The starting design is a 93-residue helical minibinder set against the phage XkdN-like tail assembly chaperone (TAC) from Eubacteriales.

Target sequence: MSKKLTIKELLAQKEQLKNKKAKVVDLYIESLDAEIAVVTPSTSIILEAQAEGERDAVRADTYLIFNSVKEPNLKDVELQKAYGCVEPLDIVEKIFLPGEISSIASEIMKLAGYGSVVSRAGKEVKN

Starting binder: MSEREEILRELRELLRALKEIEESPFLERIVKFVFALKNDVERRGNPPGDEPSLYEFEAQIEELAEEVKGDPELYRIRKRLLRLLRRYIRIRQ

Co-folded model of the target and the binder:
Amino acid sequence: MSKKLTIKELLAQKEQLKNKKAKVVDLYIESLDAEIAVVTPSTSIILEAQAEGERDAVRADTYLIFNSVKEPNLKDVELQKAYGCVEPLDIVEKIFLPGEISSIASEIMKLAGYGSVVSRAGKEVKN
Amino acid sequence: MSEREEILRELRELLRALKEIEESPFLERIVKFVFALKNDVERRGNPPGDEPSLYEFEAQIEELAEEVKGDPELYRIRKRLLRLLRRYIRIRQ
């Protein structure tokens, strides 16, 4: 599959992605031997994640993940209490390894159409 | 502060300004351009052959003029982004 992006291909694939509407995508998390479900974040969420990262780069990723993961429900108060969270965003660092946080955030941004995008059909999972 | 670092600072300021704008397809397009430019500026420790994408960004940003002319704030942001992109293109040579 060619990696070269043309304007024509970008415009065509943008419309295709918009037509799929609110897609839920499963991501395999090796350390948990389980999948999480993520949804495409809105532009507002992406901009707020950038703002959160102004003081602490990790907070950009944790904010994005916290607001884009559909399953499990990271906003569940009992879950947060069980993991000893002081604030809600803590749950992300309690559940996921640092490398996973970076990778999950990257995949979420790709779903929203940021950066280079490879086909999801290339489902070769690496540990 | 280098010109590259000044461009990065201004791009971050632009992203903060964009937070105040009502969600729309035009906002989404502008935000994507700003992120693409910011990422390129951040990664440029290796100068290589992505020059066509910057000129494509410039052309796309210029094309937005008609789409945002009825929104003075988005129109001004488009102009700011275009100036930043042209500054970056100059230092990339």
């Amino acid at each position: 599959m060619s990696k070269k992006l043309t304007i024509k291909e970008l415009l065509a694939q943008k419309e295709q992605l918009k037509n799929k509407k609110a897609k839920v995508v499963d991501l395999y998390i090796e350390s948990l031997d389980a999948e999480i479900a993520v949804v495409t974040p809105s532009t507002s969420i992406i901009l707020e994640a950038q703002a959160e990262g102004e003081r602490d780069a990790v907070r950009a990723d944790t904010y994005l993940i916290f607001n884009s993961v559909k399953e499990p429900n990271l906003k569940d108060v009992e879950l947060q209490k069980a993991y000893g969270c002081v604030e809600p965003l803590d749950i992300v660092e309690k559940i996921f390894l640092p490398g996973e946080i970076s990778s999950i955030a990257s995949e979420i941004m790709k779903l929203a159409g940021y950066g280079s995008v490879v086909s999801r059909a290339g489902k070769e999972v690496k540990n | 502060m280098s010109e590259r670092e000044e461009i990065l600072r201004e791009l971050r300021e632009l992203l903060r300004a964009l937070k105040e704008i009502e969600e729309s397809p035009f906002l989404e397009r502008i935000v994507k351009f700003v992120f693409a430019l910011k990422n390129d500026v951040e990664r440029r420790g290796n100068p290589p052959g992505d020059e066509p994408s910057l000129y494509e960004f410039e052309a796309q940003i210029e094309e937005l003029a008609e789409e945002v002319k009825g929104d003075p704030e988005l129109y001004r942001i488009r102009k700011r982004l275009l100036r930043l992109l042209r500054r970056y293109i100059r230092i990339r040579q």

The binder's first two helices lie against a target helix running from Thr43 to Glu54. From helix 1, Leu15, Leu18 and Lys19 pack on the target's Gln50, Leu47 and Ala51, while Arg16 and Lys19 form salt bridges. Glu23, in the connecting loop, hydrogen-bonds to the target's Thr43 and Ser44. Helix 2 adds Leu27, Val31, Lys32 and Phe35, the last three reaching a target loop at Tyr114.

All structures and outcomes here are computed, not measured, and each effect comes from comparing predicted interfaces. Every candidate is built on the baseline, the best design so far.

## Candidate 1: Ser53→Glu

Ser53, in binder helix 3, has no stable contact with the target. With glutamate there, predicted binding is essentially unchanged. The pose shifts and Glu53 grazes the target's Arg120, apparently too lightly for the opposite charges to matter. The change is not kept.

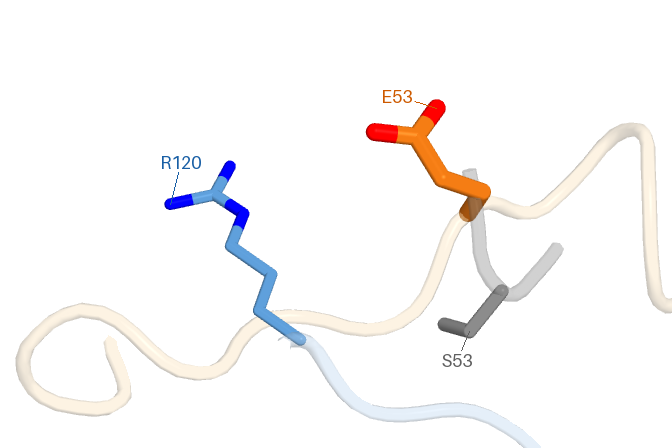
Ser53→Glu near the target's Arg120, with the old side chain gray, the new one orange and target residues blue. The close-ups each come from a single predicted structure, whose polar contacts are dashed; a bond that most other predictions lack is treated as absent in the text.

## Candidate 2: Leu18→Ile

Leu18, in helix 1, packs against the target's Leu47. The modelled interface deteriorates sharply, leaving no reliable pose. Isoleucine is just as hydrophobic but branches next to the backbone, so this contact probably depends on leucine's shape.

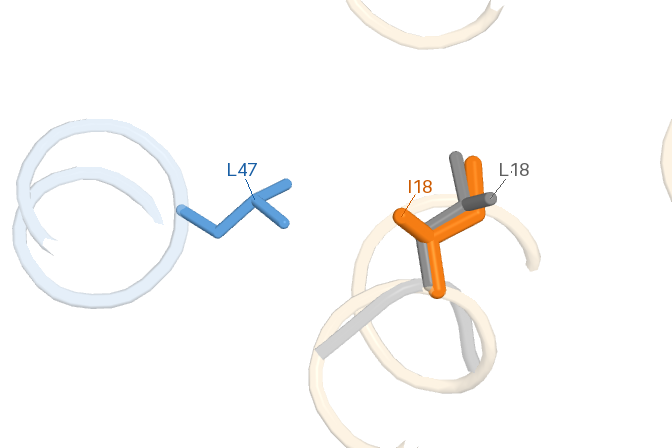
Leu18→Ile beside the target's Leu47.

## Candidate 3: Arg16→Pro

Arg16 forms a salt bridge from helix 1 to the target's Glu54. Proline is predicted to weaken binding greatly, and the binder cannot be placed with confidence. The change removes the charge and a backbone hydrogen-bond donor within the helix, and either loss could be responsible.

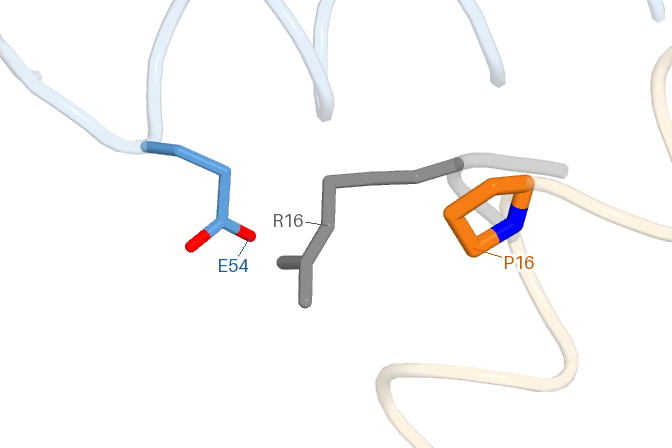
Arg16→Pro with the target's Glu54.

## Candidate 4: Lys19→Arg

Lys19 lies across the target's Leu47 and Ala51 and pairs with its Glu48. Arginine is predicted to strengthen binding, and this becomes the baseline. The pose shifts, but Arg19 keeps the same three partners. Its longer reach and broad guanidinium group may engage the carboxylate better while its stem continues to pack.

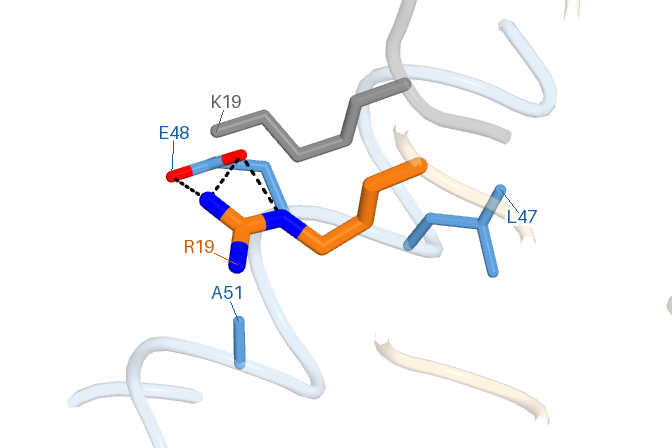
Lys19→Arg with the target's Leu47, Glu48 and Ala51.

## Candidate 5: Asp50→Pro

The binder's Asp50 sits in the loop before helix 3, without a lasting target contact. Predicted binding stays about the same. Although the pose moves, Pro50 also finds no partner, and the loop seems to tolerate the stiffer residue. The baseline stands.

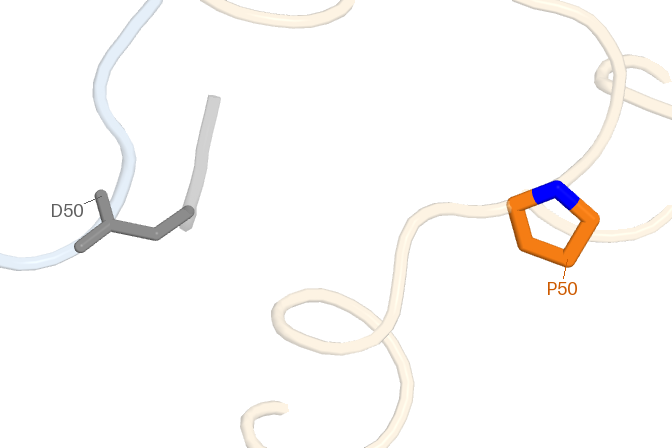
Asp50→Pro, with no target residue close enough to draw.

## Candidate 6: Val31→Asp

Val31, in helix 2, nestles among the target's Thr43, Leu47 and Tyr114. Predicted binding is greatly reduced, and no dependable pose emerges. A carboxylate in this largely nonpolar site would probably lose its water without gaining a compensating charge.

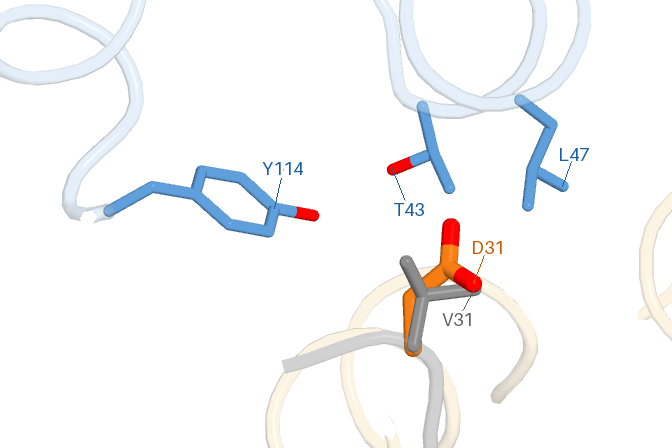
Val31→Asp among the target's Thr43, Leu47 and Tyr114.

## Candidate 7: Leu27→Ile

Leu27, early in helix 2, rests on the target's Thr43. With isoleucine the modelled interface deteriorates badly, and the binder's position becomes uncertain. As at position 18, moving the branch point may spoil a close fit, either against the target or between the binder's own helices.

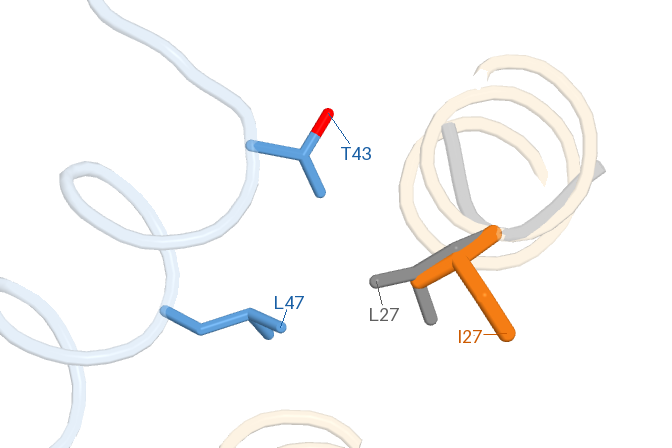
Leu27→Ile near the target's Thr43 and Leu47.

## Candidate 8: Arg12→Tyr + Leu27→Phe + Glu28→Arg + Pro48→Ala

Arg12 brushes the target's Glu54, Leu27 packs on its Thr43, and Glu28 lightly touches its Thr43, Ala112 and Tyr114. The binder's Pro48 is in a loop with no steady contact. Together the changes are predicted to weaken binding severely, with no trustworthy pose. Added bulk at 27 and charge reversal at 28 are both plausible causes, but this candidate cannot separate them.

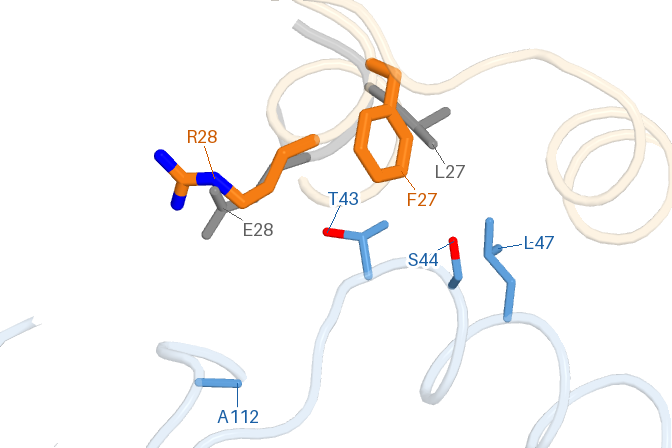
Glu28→Arg + Leu27→Phe with the target's Thr43, Ser44, Leu47 and Ala112.

## Candidate 9: Ser53→Glu

This change returns, now alongside Arg19, with Ser53 still making no steady contact. Predicted binding is again about the same. Glu53 has no regular partner in this model, which likely explains the indifference, and serine stays.

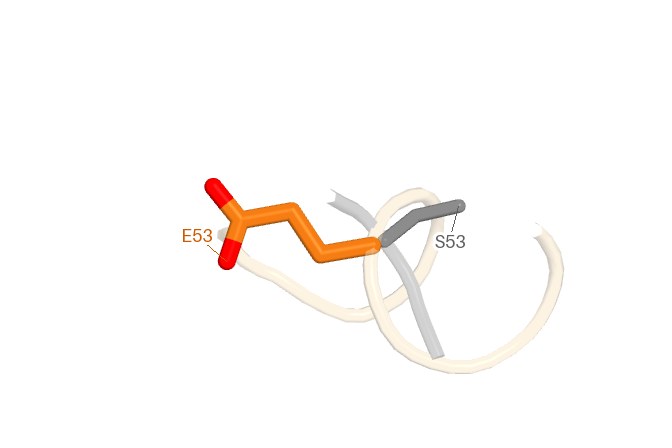
Ser53→Glu, with no target residue within drawing range.

## Candidate 10: Glu23→Leu

From the loop between helices 1 and 2, Glu23 hydrogen-bonds to the side chains and backbone of the target's Thr43 and Ser44, and packs on that threonine. Predicted binding falls steeply, and the model finds no convincing placement. Leucine cannot accept hydrogen bonds, so the binder probably loses a polar anchor at the start of the target helix.

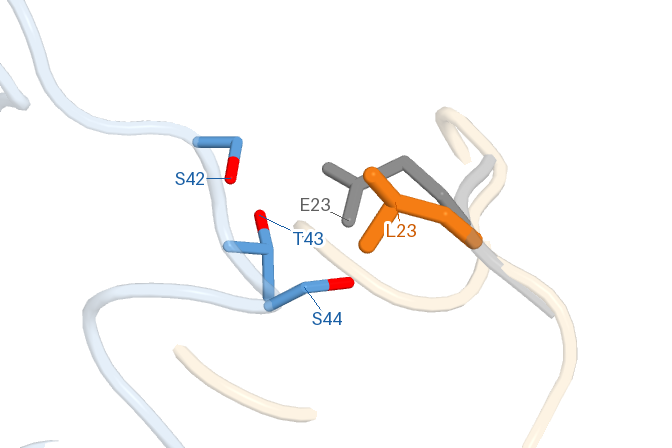
Glu23→Leu beside the target's Ser42, Thr43 and Ser44.

## Candidate 11: Glu22→Asp + Arg44→Met + Pro48→Ser + Gly49→Ser

All four are binder loop residues without stable target contacts. The modelled interface deteriorates and the pose shifts. None of the replacements gains a partner, so the contacts do not explain the loss. Altered loop conformations might.

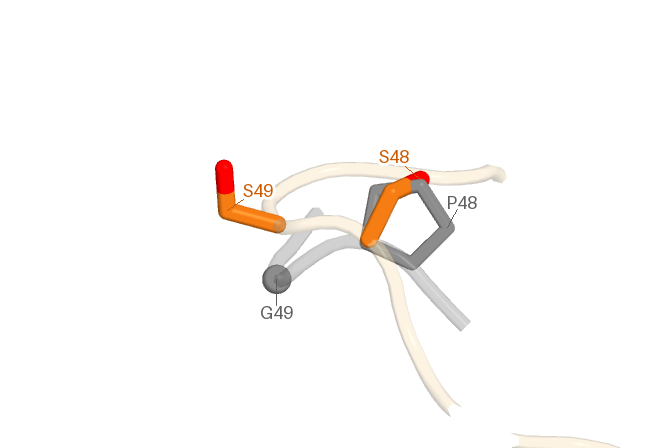
Pro48→Ser + Gly49→Ser, with no target residue near enough to show.

## Candidate 12: Glu28→Arg

Glu28, in helix 2, only skims the target's Thr43, Ala112 and Tyr114. Arginine is predicted to weaken binding greatly. The pose shifts, yet Arg28 skims the same residues, so the contacts offer little explanation. The reversal may disturb the charge balance near the binder's own Lys32. This change could by itself account for candidate 8.

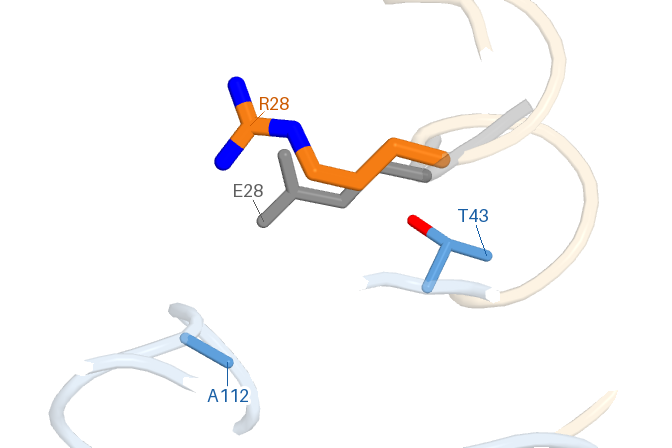
Glu28→Arg near the target's Thr43 and Ala112.

## Candidate 13: Arg19→Leu + Leu27→Tyr + Lys32→Pro + Gly49→Glu

Arg19 packs on the target's Leu47 and Ala51 and pairs with its Glu48, while Leu27 rests on its Thr43. Lys32 hydrogen-bonds to the target backbone at Ala112 and packs on its Gly113 and Tyr114. The binder's Gly49 has no regular partner. The modelled interface deteriorates drastically, with no credible pose. A lost salt bridge, a bulkier ring and a proline inside helix 2 could each contribute.

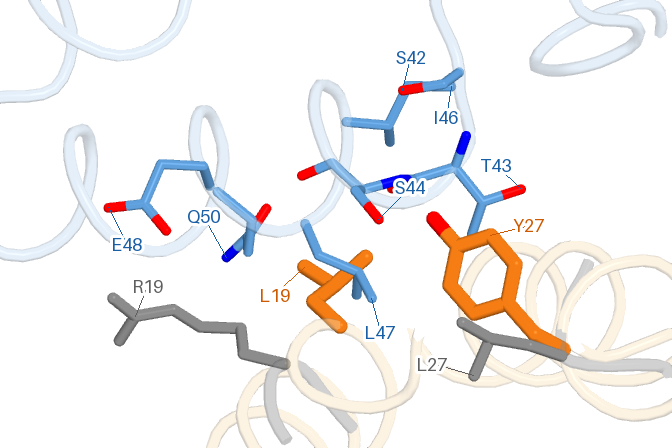
Arg19→Leu + Leu27→Tyr along the target helix, including Thr43, Leu47 and Glu48.

## Candidate 14: Arg19→Ile

Here Arg19, with its packing on the target's Leu47 and Ala51 and its bridge to Glu48, is changed alone. Predicted binding is reduced. In a shifted pose, Ile19 retains only the target's Leu47. A short hydrophobic side chain seems able to do just part of this position's job.

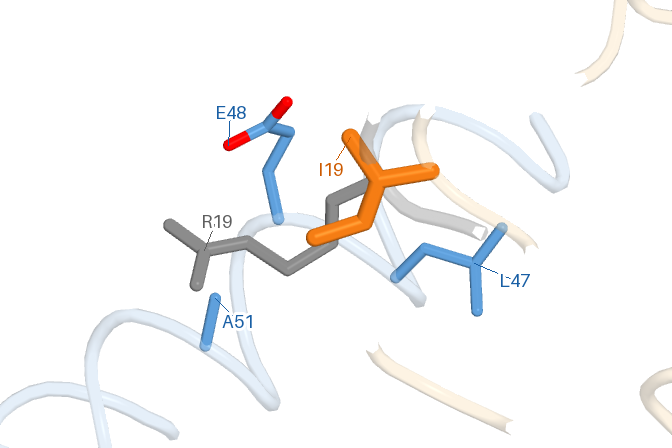
Arg19→Ile with the target's Leu47, Glu48 and Ala51.

## Candidate 15: Glu23→Gln + Leu27→Phe + Lys32→Arg + Phe35→Tyr

Glu23 and Leu27 meet the target around Thr43, Lys32 holds the target backbone at Ala112, and Phe35 packs on the target's Ile46, Gln50 and Tyr114. The set is predicted to weaken binding greatly, and no pose is well supported. Each change is fairly conservative, but together they remove a charge and enlarge three packed side chains, perhaps more than this face can accommodate.

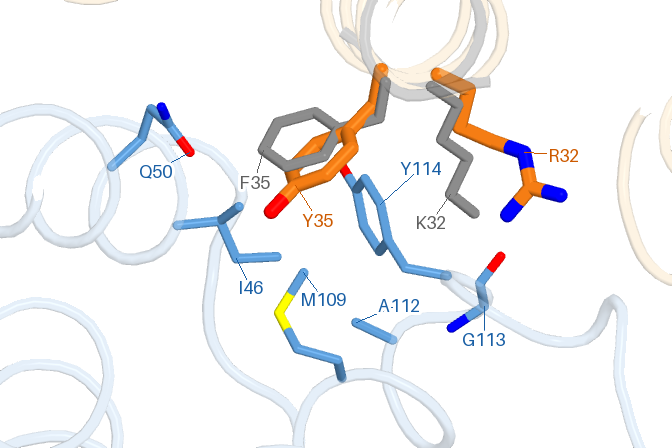
Phe35→Tyr + Lys32→Arg with target residues including Ile46, Gln50, Ala112 and Tyr114.

## Candidate 16: Arg12→Ile + Leu15→Val + Arg43→Gly + Pro48→Ile

In helix 1, Arg12 grazes the target's Glu54 and Leu15 packs on its Gln50. The binder's loop residues Arg43 and Pro48 have no steady contacts. Predicted binding is sharply reduced, leaving the placement unresolved. Valine may be too short at 15, and two β-branched residues could destabilize helix 1, though no single change is isolated.

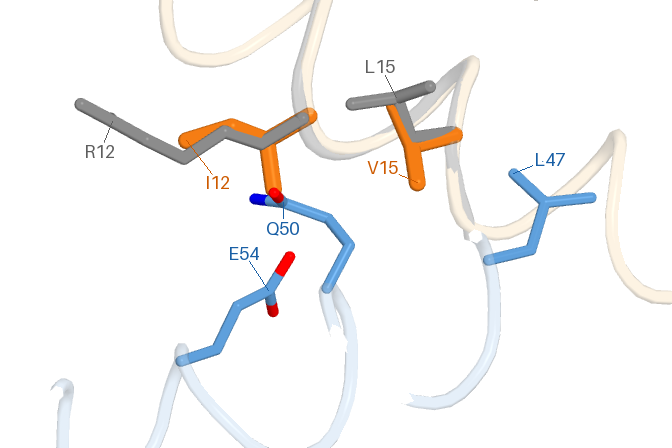
Leu15→Val + Arg12→Ile facing the target's Leu47, Gln50 and Glu54.

## Candidate 17: Arg19→Trp

Arg19 again starts out spanning the target's Leu47, Ala51 and Glu48. With tryptophan, the modelled interface deteriorates severely and no reliable pose remains. Like isoleucine, it cannot form the salt bridge, and its rigid ring probably crowds the target helix too.

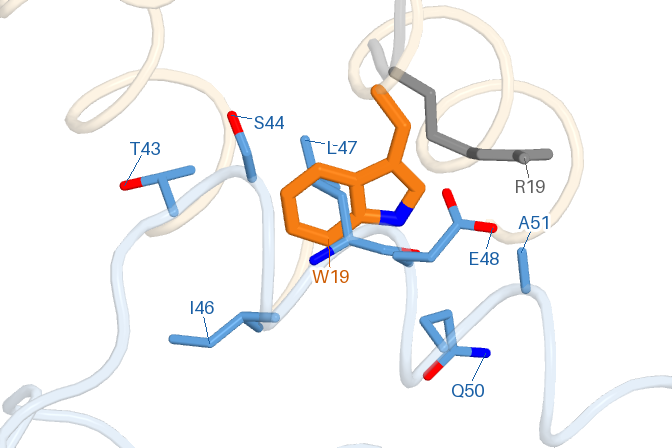
Arg19→Trp against the target helix, including Leu47, Glu48 and Ala51.

## Candidate 18: Phe33→Met + Asp40→Glu + Ser53→Glu + Gln60→Arg

Phe33 and Asp40 lie in helix 2, Ser53 and Gln60 in helix 3, and none has a stable target contact. The combination is predicted to strengthen binding, and all four enter the baseline.

The pose shifts, and the binder engages more of the target loop beyond Tyr114. Glu40 hydrogen-bonds to the target's Ser116 and Val118 backbone, packs on its Val117 and Val118, and forms a salt bridge with its Arg120. Glu53 packs on the same valines and pairs with the target's Lys123. The binder's Ala36 and Asn39 gain hydrogen bonds to the target backbone at Val117 and Gly115, respectively. Met33 and Arg60 make no steady contacts, while Glu23 loses its backbone hydrogen bonds to the target and its packing on Thr43.

Glutamate's extra methylene plausibly gives position 40 the reach it needs, but the gain belongs to the set. Ser53→Glu was neutral twice alone, so any contribution from it appears to depend on the other changes.

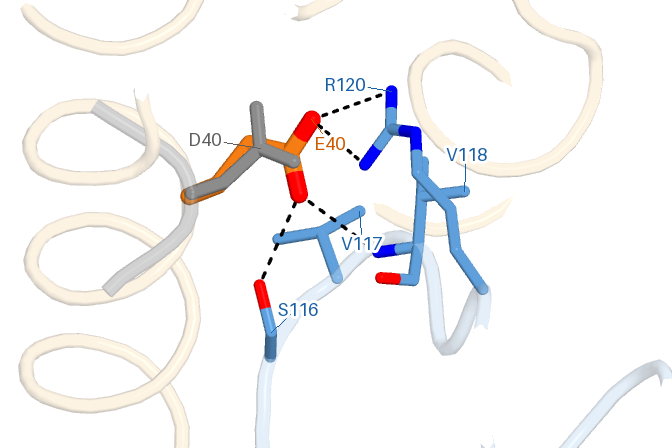
Asp40→Glu with the target's Ser116, Val117, Val118 and Arg120.

## Candidate 19: Leu15→Phe + Glu28→Tyr + Lys32→Met + Glu40→Arg

Leu15 now packs on the target's Leu47 and Gln50, and Glu28 brushes its Thr43. Lys32 holds the target's Ala112 backbone, while Glu40 engages the target from Ser116 to Arg120. Predicted binding is greatly reduced, with no dependable pose. Arg40 would face a like charge, Met32 cannot donate lysine's hydrogen bond, and two new rings need room. Their separate effects are unknown, and the baseline stands.

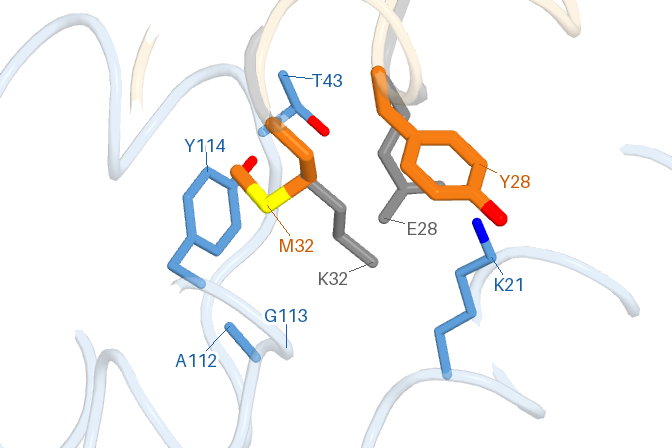
Lys32→Met + Glu28→Tyr with target residues including Thr43, Ala112, Gly113 and Tyr114.

## What the target wants

The best design is candidate 18, carrying Lys19→Arg + Phe33→Met + Asp40→Glu + Ser53→Glu + Gln60→Arg. Its modelled interface is confident and far better than the starting one.

Final binder: MSEREEILRELRELLRALREIEESPFLERIVKMVFALKNEVERRGNPPGDEPELYEFEARIEELAEEVKGDPELYRIRKRLLRLLRRYIRIRQ

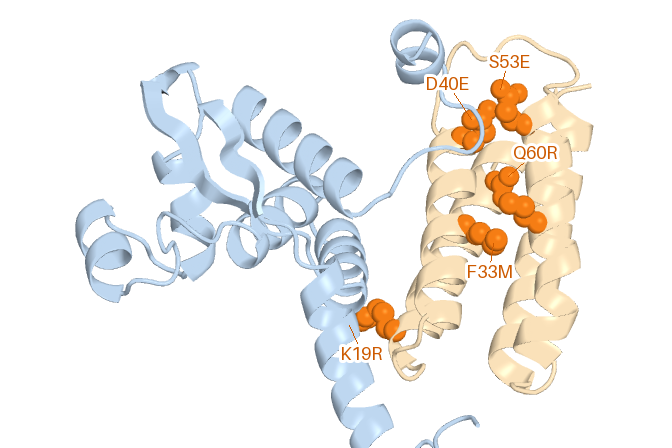
The final complex, with the target pale blue, the binder pale orange and side chains that differ from the start as orange spheres.

Around the target's Thr43, Leu47 and Tyr114, the predictions favor closely fitted hydrophobic side chains: leucine at binder positions 18 and 27 and valine at 31. Leu15 and Phe35 complete this patch, though neither is varied alone. Polar residues surround it, with Arg16 facing the target's Glu54, a long positive side chain at 19, preferably arginine, facing its Glu48, Glu23 at its Thr43, and Lys32 at its Ala112 backbone.

Along the target's Gly115 to Lys123, the favored design combines backbone hydrogen bonds, packing and negative charge. The binder's Glu40 and Glu51 pair with the target's Arg120, and Glu53 with its Lys123, while the binder's Leu54 and Phe57 cover the target's Val117.

The predictions argue against isoleucine at 18 or 27, aspartate at 31, proline at 16, arginine at 28, and hydrophobic replacements at 19 or 23. They also favor caution in remodelling the binder's loops, even where these make no steady contact with the target.